Changing a minibinder's side chains against a Streptomyces DUF6086 family protein

The starting design was a three-helix minibinder of 64 residues that laid its third helix across a largely helical face of a DUF6086 family protein from Streptomyces. All structures and binding outcomes here were predicted by computer, and none came from an experiment.

Target sequence: MSCYVTIAGKDVWNPANQVGKIFVGQVELVSRILGVESGVEPIIEDECHIDAEKFSAFTSSLSSTVRRTNNFAFRELLQGVLEVCAVLVSRAGSTVSPPVDVPDGLARAMPGFE

Starting binder sequence: SFFFFLLLLILDDDDEEALERAARAFRAFADELRRQISPDESQVRQLLDERTDLFDSVVEEARQ

Predicted starting complex, target first:
């Protein structure tokens, strides 16, 4: 069973429900650490709505944090969430600053709608 | 890291055995990373512990 992730009404990702729950939960943890609202809403009836402006700002804050840290473990814990978020921001037609080098295969492994 | 676990879940999204394999792989990754965290890096350790709890919670919920 799968989850439907939308940004400003645009369907951007169709993960398995467990993957979606892990994503939302991880974003919530990171949001608390950064002190920045993510714009990611709880999953309700297999739907997850994301506020485009908040999410772009959150993803950029996360990108800046990852770029500035000298702590290997902290970077490793945040890098994956950052990469997924960057793919979603790009699919919504926005940009992340500082830019994120996303692995070539990640977007292909993140199925969207149609 | 996180990308690796996402790929595992996407490939086997309806298979409880695949979820359990992913949880075991994540646990091994977390154990390795925990060995690299210095005693005075408590915030990093807490983030790792909370992420581990999150993953365990998702696995337990899927069993029900």
């Amino acid at each position: 069973m799968s989850c439907y992730v939308t940004i400003a009404g645009k369907d951007v990702w169709n993960p398995a429900n467990q993957v979606g729950k892990i994503f939302v939960g991880q974003v919530e943890l990171v949001s608390r650490i950064l002190g920045v609202e993510s714009g990611v809403e709880p999953i309700i009836e297999d739907e997850c709505h994301i506020d485009a402006e908040k999410f772009s700002a959150f993803t950029s804050s996360l990108s800046s944090t990852v770029r500035r840290t000298n702590n290997f473990a902290f970077r490793e814990l945040l890098q994956g969430v950052l990469e997924v978020c960057a793919v979603l921001v790009s699919r919504a037609g926005s940009t992340v600053s500082p830019p994120v080098d996303v692995p070539d295969g990640l977007a292909r492994a993140m199925p969207g709608f149609e | 890291s996180f990308f690796f676990f996402l790929l595992l879940l996407i490939l086997d999204d309806d298979d409880e055995e695949a979820l359990e394999r992913a949880a075991r792989a994540f646990r091994a990754f977390a154990d390795e990373l925990r060995r690299q965290i210095s005693p005075d890096e408590s915030q990093v350790r807490q983030l790792l512990d909370e992420r581990t709890d999150l993953f365990d919670s998702v696995v337990e919920e899927a069993r029900q």

Along helix 3, binder Val44, Leu47 and Leu48 covered a nonpolar patch formed by target Ile33, Ala73, Phe74 and Leu77, while binder Leu54, Phe55 and Val58 gathered around target Ile22. Binder Glu50 and Glu61 formed salt bridges with target Arg32 and Lys21, respectively. Each step changed the incumbent, the best design up to that point.

The first step was F2M/L47V. Binder Phe2 had no stable contact, while Leu47 touched target Ile33, Phe74 and Leu77. All told, the variant was predicted to bind more weakly. Val47 lost target Phe74 and the binder shifted, suggesting that valine was too short to span the patch.

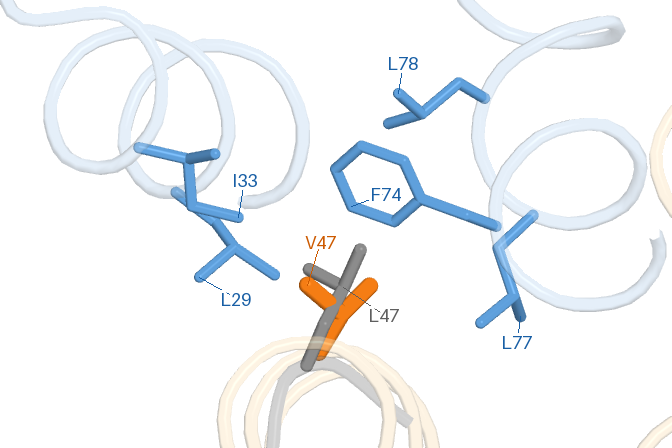
L47V near target Ile33, Phe74 and Leu77, with the old side chain gray, the new one orange and target residues blue. Only one of the repeated predictions is pictured each time, with dashes for its possible hydrogen bonds; the text follows the consensus of the predictions, so the two can differ.

F2N/L54Y changed binder Phe2 and Leu54, which rested on target Ile22, Gly25 and Gln26. Compared with the incumbent, it produced far looser predicted binding. No reliable binding arrangement emerged. Glycine lets a neighbouring helix come close, which may have left little room for a tyrosine ring.

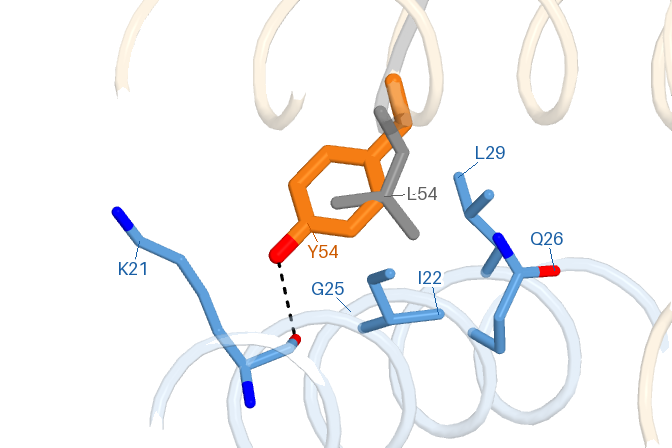
L54Y beside target Ile22, Gly25 and Gln26.

F2Q/L48A/V58K replaced binder Phe2 together with Leu48, which touched target Leu77, and Val58, which touched target Gln18 and Ile22. Engineered into the incumbent, these changes greatly loosened modelled binding. The binder's placement was uncertain. Lost nonpolar surface or a new positive charge near target Lys21 could have been responsible.

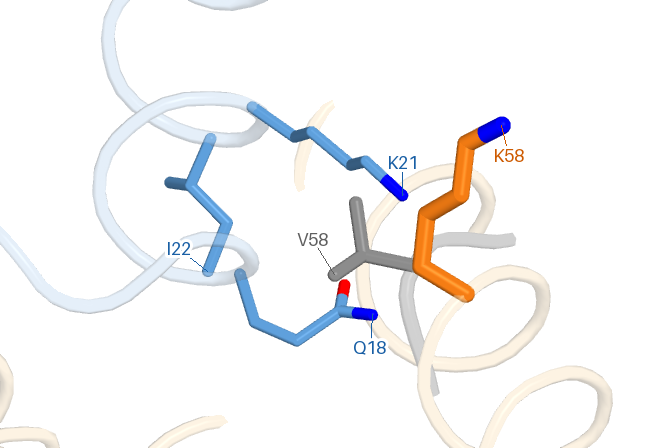
V58K near target Gln18, Lys21 and Ile22.

L9F/V58Y put rings at binder Leu9, which had no regular partner, and Val58, beside target Gln18 and Ile22. When they were introduced, predicted binding became much looser. No convincing complex formed, perhaps because tyrosine crowded a site suited to compact valine.

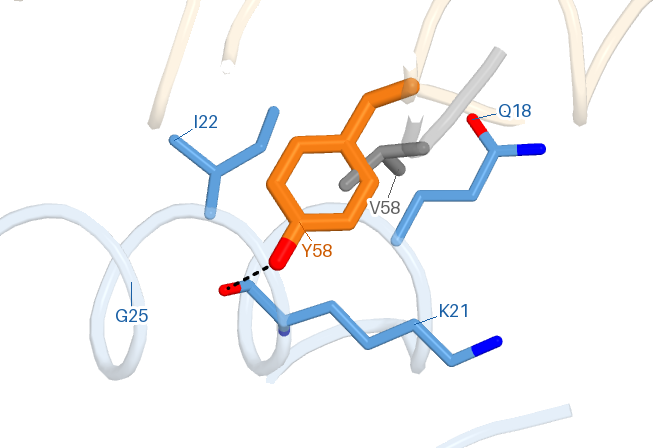
V58Y with target Gln18, Lys21, Ile22 and Gly25.

L9T/I10L/L54S changed binder Leu9, Ile10, which grazed target Val19, and Leu54, over target Gly25. Overall, the variant bound more weakly in the prediction. Leu10 settled against target Val19, but Ser54 lost target Ile22 and only brushed Gly25, Gln26 and Leu29. That lost packing probably outweighed the gains elsewhere.

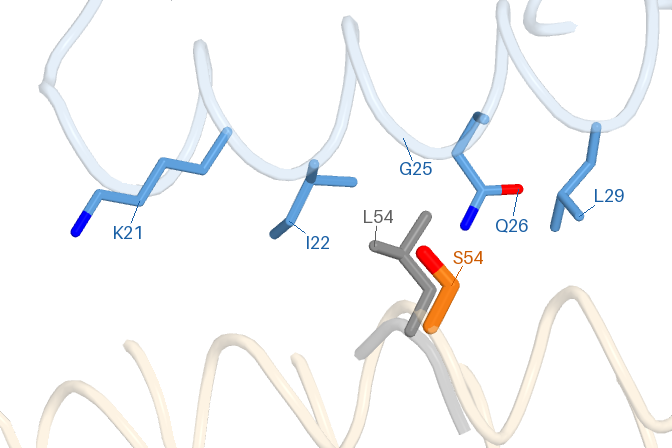
L54S facing target Ile22, Gly25, Gln26 and Leu29.

I10T/E41G/E50W replaced binder Ile10, near target Val19, along with Glu41, hydrogen-bonded to target Asn71, and Glu50, which met target Leu29 and Arg32. Relative to the incumbent, it gave far looser computed binding. The binder could not be placed reliably, possibly because both glutamates' polar links were removed at once.

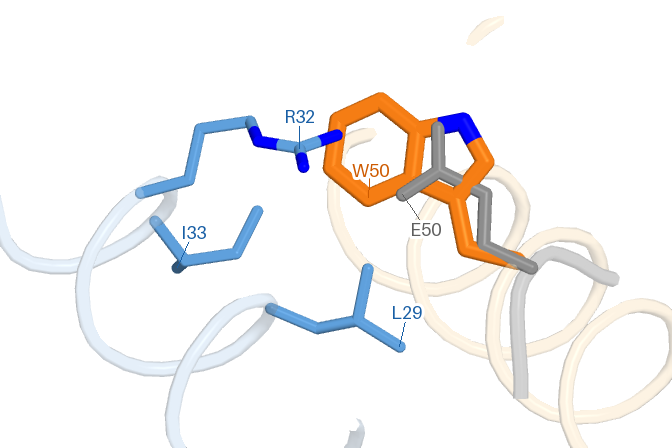
E50W beside target Leu29, Arg32 and Ile33.

F3V/E41S altered binder Phe3, in faint contact with target Gly80, and Glu41, the loop partner of target Asn71. Built into the incumbent, the pair loosened predicted binding. The resulting geometry was doubtful, though serine may have been too short to keep the hydrogen bond.

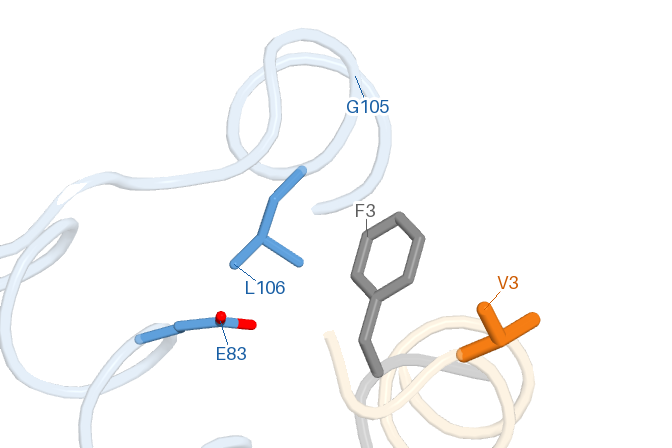
F3V near target Glu83, Gly105 and Leu106, with the variant laid onto the earlier design's pose.

L33W/V58T changed binder Leu33, which reached from helix 2 to target Phe72, Ala73 and Leu77, and Val58, against target Gln18 and Ile22. Introducing them led to looser modelled binding. Trp33 lost target Leu77, and binder Ile37 and Val44 lost target Ala73, so the large ring may have disturbed its neighbours. Thr58 kept valine's partners, although its hydroxyl could also have carried a cost.

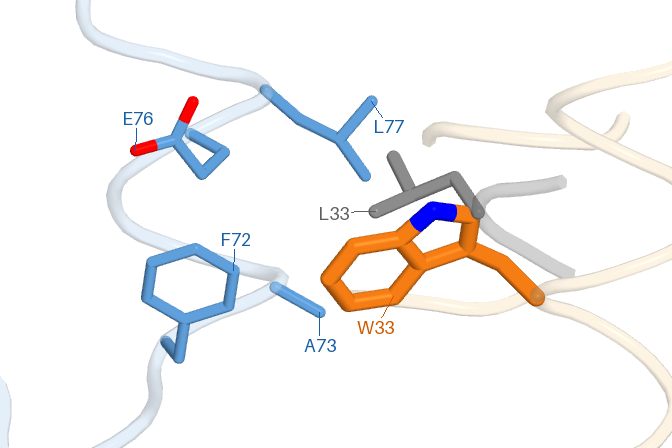
L33W with target Phe72, Ala73, Glu76 and Leu77.

L6Q/F55H/E61Q replaced binder Leu6, which had no lasting contact, Phe55, on target Ile22, and Glu61, paired with target Lys21. On balance, the variant was predicted to bind about as well, and the incumbent stayed. His55 still met target Ile22, while Gln61 only skimmed Lys21, suggesting that this salt bridge contributed little.

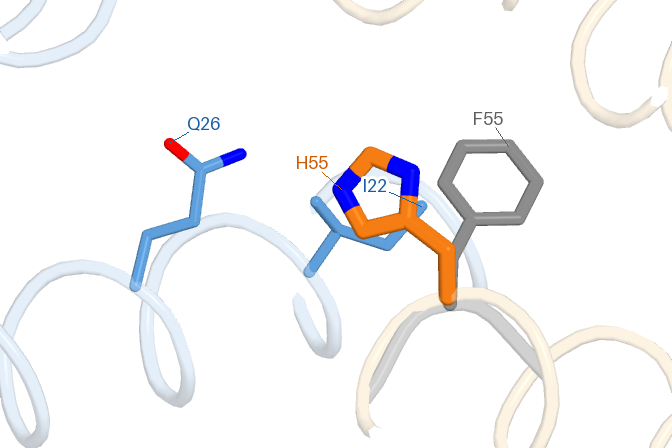
F55H beside target Ile22 and Gln26.

D13S/L47A/L48Q changed binder Asp13, against target Ala16, and both leucines on the patch around target Leu77. Set against the incumbent, it produced much looser predicted binding. No dependable complex emerged. Shrinking one leucine and making the other polar probably left the patch poorly covered.

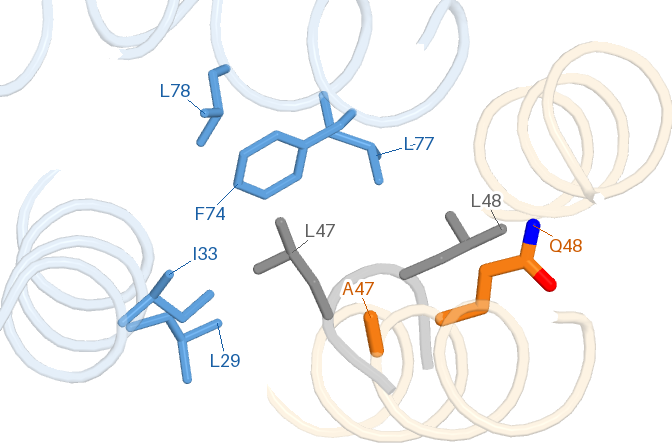
L47A/L48Q near target Ile33, Phe74 and Leu77, with the variant laid onto the earlier design's pose.

S1P/I10N/L54Q altered binder Ser1, lightly touching target Glu76 and Gly80, Ile10, near target Val19, and Leu54, over target Gly25. Placed in the incumbent, these changes sharply weakened computed binding. The binder's position was unresolved, and a polar amide may have been a poor substitute for leucine's hydrocarbon.

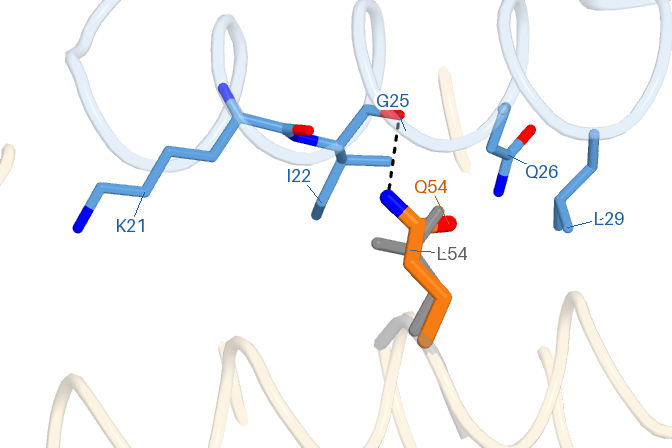
L54Q facing target Ile22, Gly25 and Gln26.

L6K/D14Q/L54F changed binder Leu6, Asp14, which grazed target Met1, and Leu54, on target Ile22, Gly25 and Gln26. With these introduced, expected binding fell steeply. No trustworthy arrangement appeared. Phenylalanine is nonpolar too, so shape may have mattered at position 54, though its effect was not isolated.

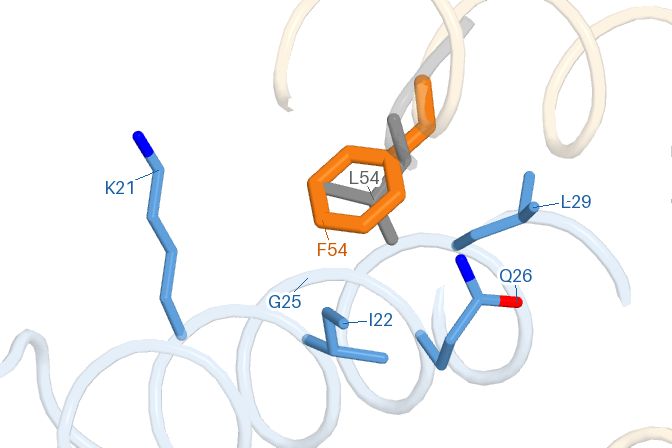
L54F near target Ile22, Gly25 and Leu29.

L33F/E50R/L54I replaced binder Leu33, by target Phe72, Glu50, paired with target Arg32, and Leu54, over target Gly25. All told, the variant was predicted to bind far more weakly. Its contacts could not be established. Arg50 may have repelled target Arg32, and either reshaped nonpolar side chain may have fitted poorly.

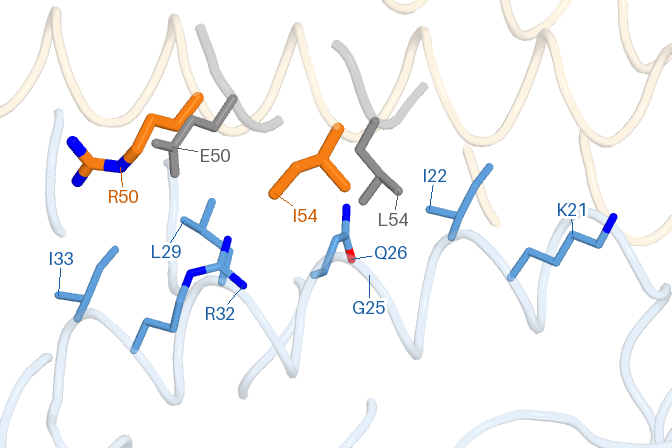
E50R/L54I with target Ile22, Gly25, Leu29 and Arg32.

L6Y/L9I changed two leucines in binder helix 1, neither in regular contact with the target. Compared with the incumbent, it produced roughly equivalent predicted binding and was not kept. The binder shifted, its Ile9 brushing target Ala109 and its Phe4 meeting target Gln26, Gly80 and Val84, while its Asp13 left target Ala16. The changed positions apparently bore little of the interface.

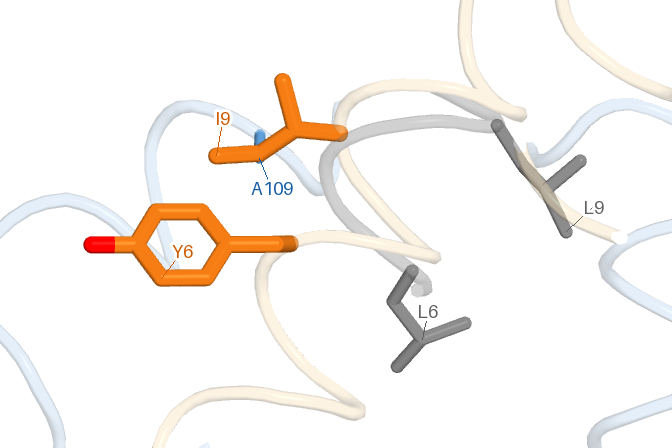
L6Y/L9I with target Ala109, the old binder laid onto the new pose.

E41R/E50I replaced the binder glutamates that engaged target Asn71 and Arg32. Engineered into the incumbent, the pair greatly loosened modelled binding. No clear placement emerged. Isoleucine cannot form a salt bridge, and the result again suggested that at least one of these glutamates mattered.

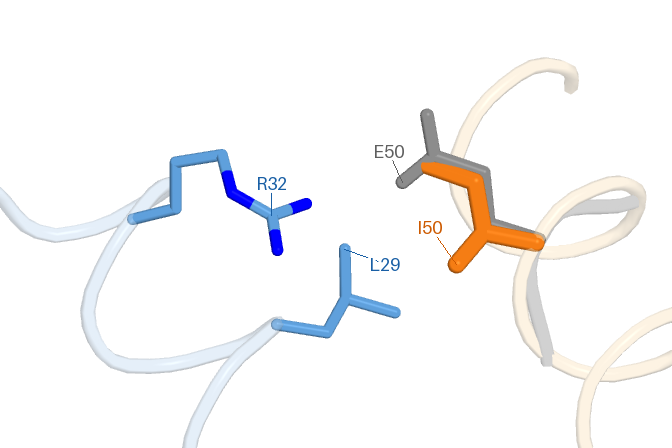
E50I beside target Leu29 and Arg32.

D14L/L47F/L54Q changed binder Asp14, near target Met1, Leu47, on target Ile33, Phe74 and Leu77, and Leu54, over target Gly25. Once they were introduced, predicted binding was far looser. The complex was too uncertain to interpret, but crowding by Phe47 and the polarity of Gln54 were both plausible causes.

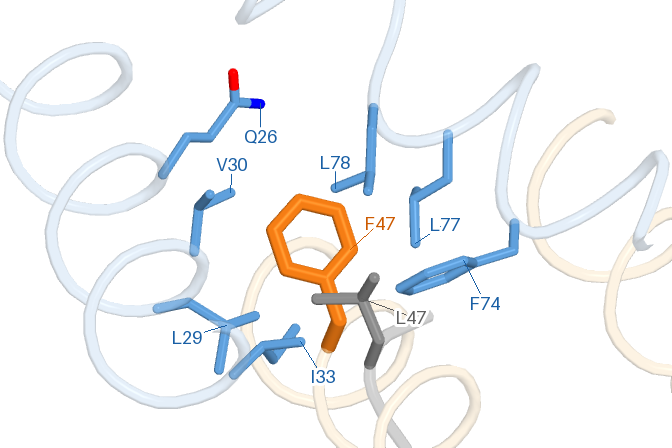
L47F among target Ile33, Phe74, Leu77 and Leu78.

L9Q/F29R replaced binder Leu9 in helix 1 and Phe29 in helix 2, neither of which had a consistent target partner. Overall, the variant was predicted to bind more strongly, and it became the incumbent. Arg29 formed a salt bridge with target Glu76, while Gln9 grazed target Ala109. The backbone of binder Ser1 gained a hydrogen bond to target Glu83, and binder Phe4 met target Gly80 and Val81. The new charge pair was a likely contributor, though neither change was tested alone.

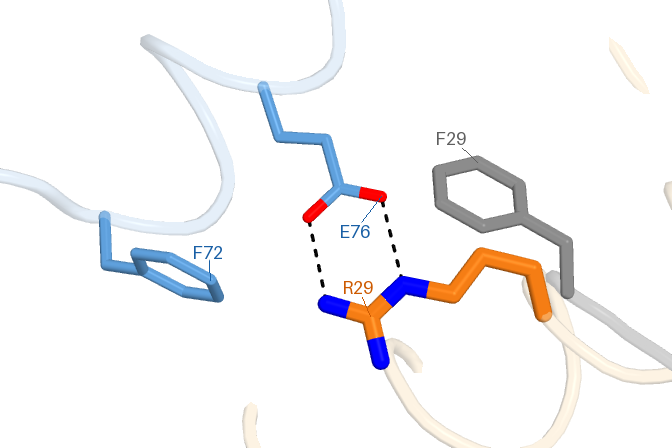
F29R near target Phe72 and Glu76.

D14N/L19A/V44T changed binder Asp14 and Leu19, both without stable contacts in this incumbent, and Val44, on target Ala73 and Phe74. Relative to the incumbent, it gave far looser computed binding. Thr44 kept both partners, but the new contacts of binder Ser1 and Phe4 disappeared. A hydroxyl on the nonpolar patch or weaker internal packing from Ala19 might have contributed, but the contacts did not clearly explain so large a loss.

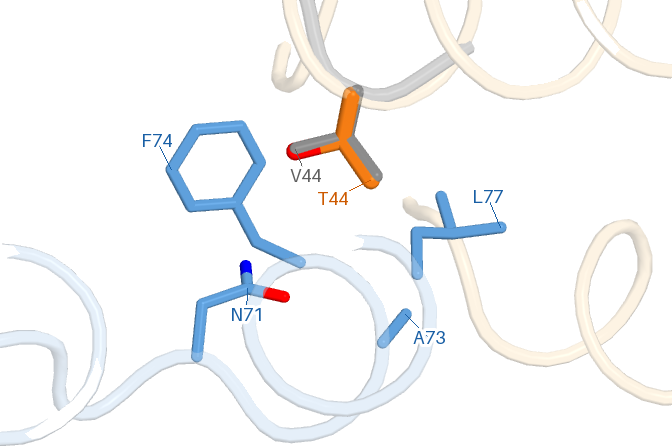
V44T beside target Asn71, Ala73, Phe74 and Leu77.

D14N/R51M/F55Y changed binder Asp14, Phe55, on target Ile22, and Arg51, which lay against target Gln26 and Leu77 and hydrogen-bonded to Gln26 and the Leu77 backbone. Built into the incumbent, these changes tightened predicted binding and were kept. Met51 retained both packing partners without the hydrogen bonds, and Tyr55 stayed on target Ile22. Binder Phe26 gained target Leu77 as binder Leu33 lost it. Methionine may have covered this surface without the cost of burying a charge, but no single change could be credited.

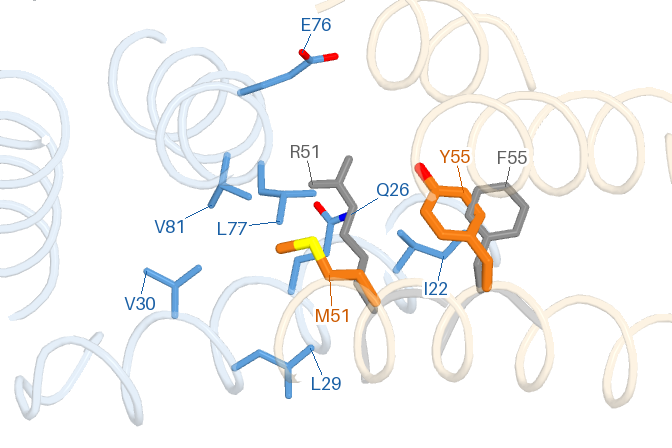
R51M/F55Y with target Ile22, Gln26 and Leu77.

The best design overall carried L9Q/D14N/F29R/R51M/F55Y. It was predicted to bind far more strongly than the start, with a confidently modelled interface.

Final binder sequence: SFFFFLLLQILDDNDEEALERAARAFRARADELRRQISPDESQVRQLLDEMTDLYDSVVEEARQ

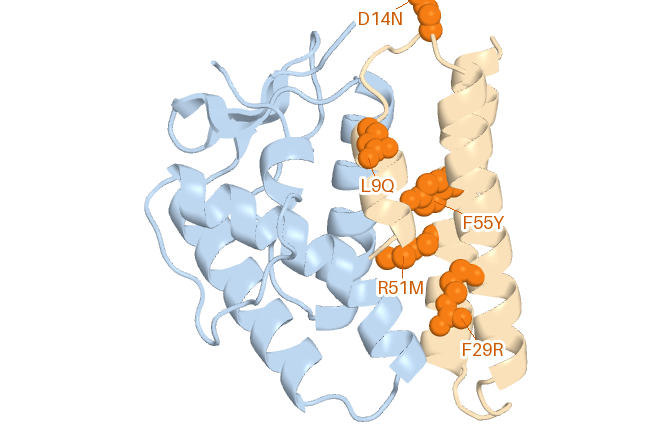
The final complex, with the target pale blue, the binder pale orange and side chains that differ from the start as orange spheres.

The predictions favored a binder with a closely fitted nonpolar stripe on helix 3: Val44, Leu47 and Leu48 over the patch around target Phe74 and Leu77, Leu54 over target Gly25, and compact Val58 by target Ile22. Methionine suited binder position 51, and position 55 accepted several aromatic rings. Around that stripe, they favored binder Glu41 by target Asn71, Glu50 opposite target Arg32, and Arg29 opposite target Glu76, whereas the salt bridge to target Lys21 appeared dispensable. Allowing for the fact that changes always came in groups, the predictions argued against rings at binder positions 33, 47, 54 and 58, smaller or polar replacements for the stripe's leucines and valines, and a positive charge facing target Arg32.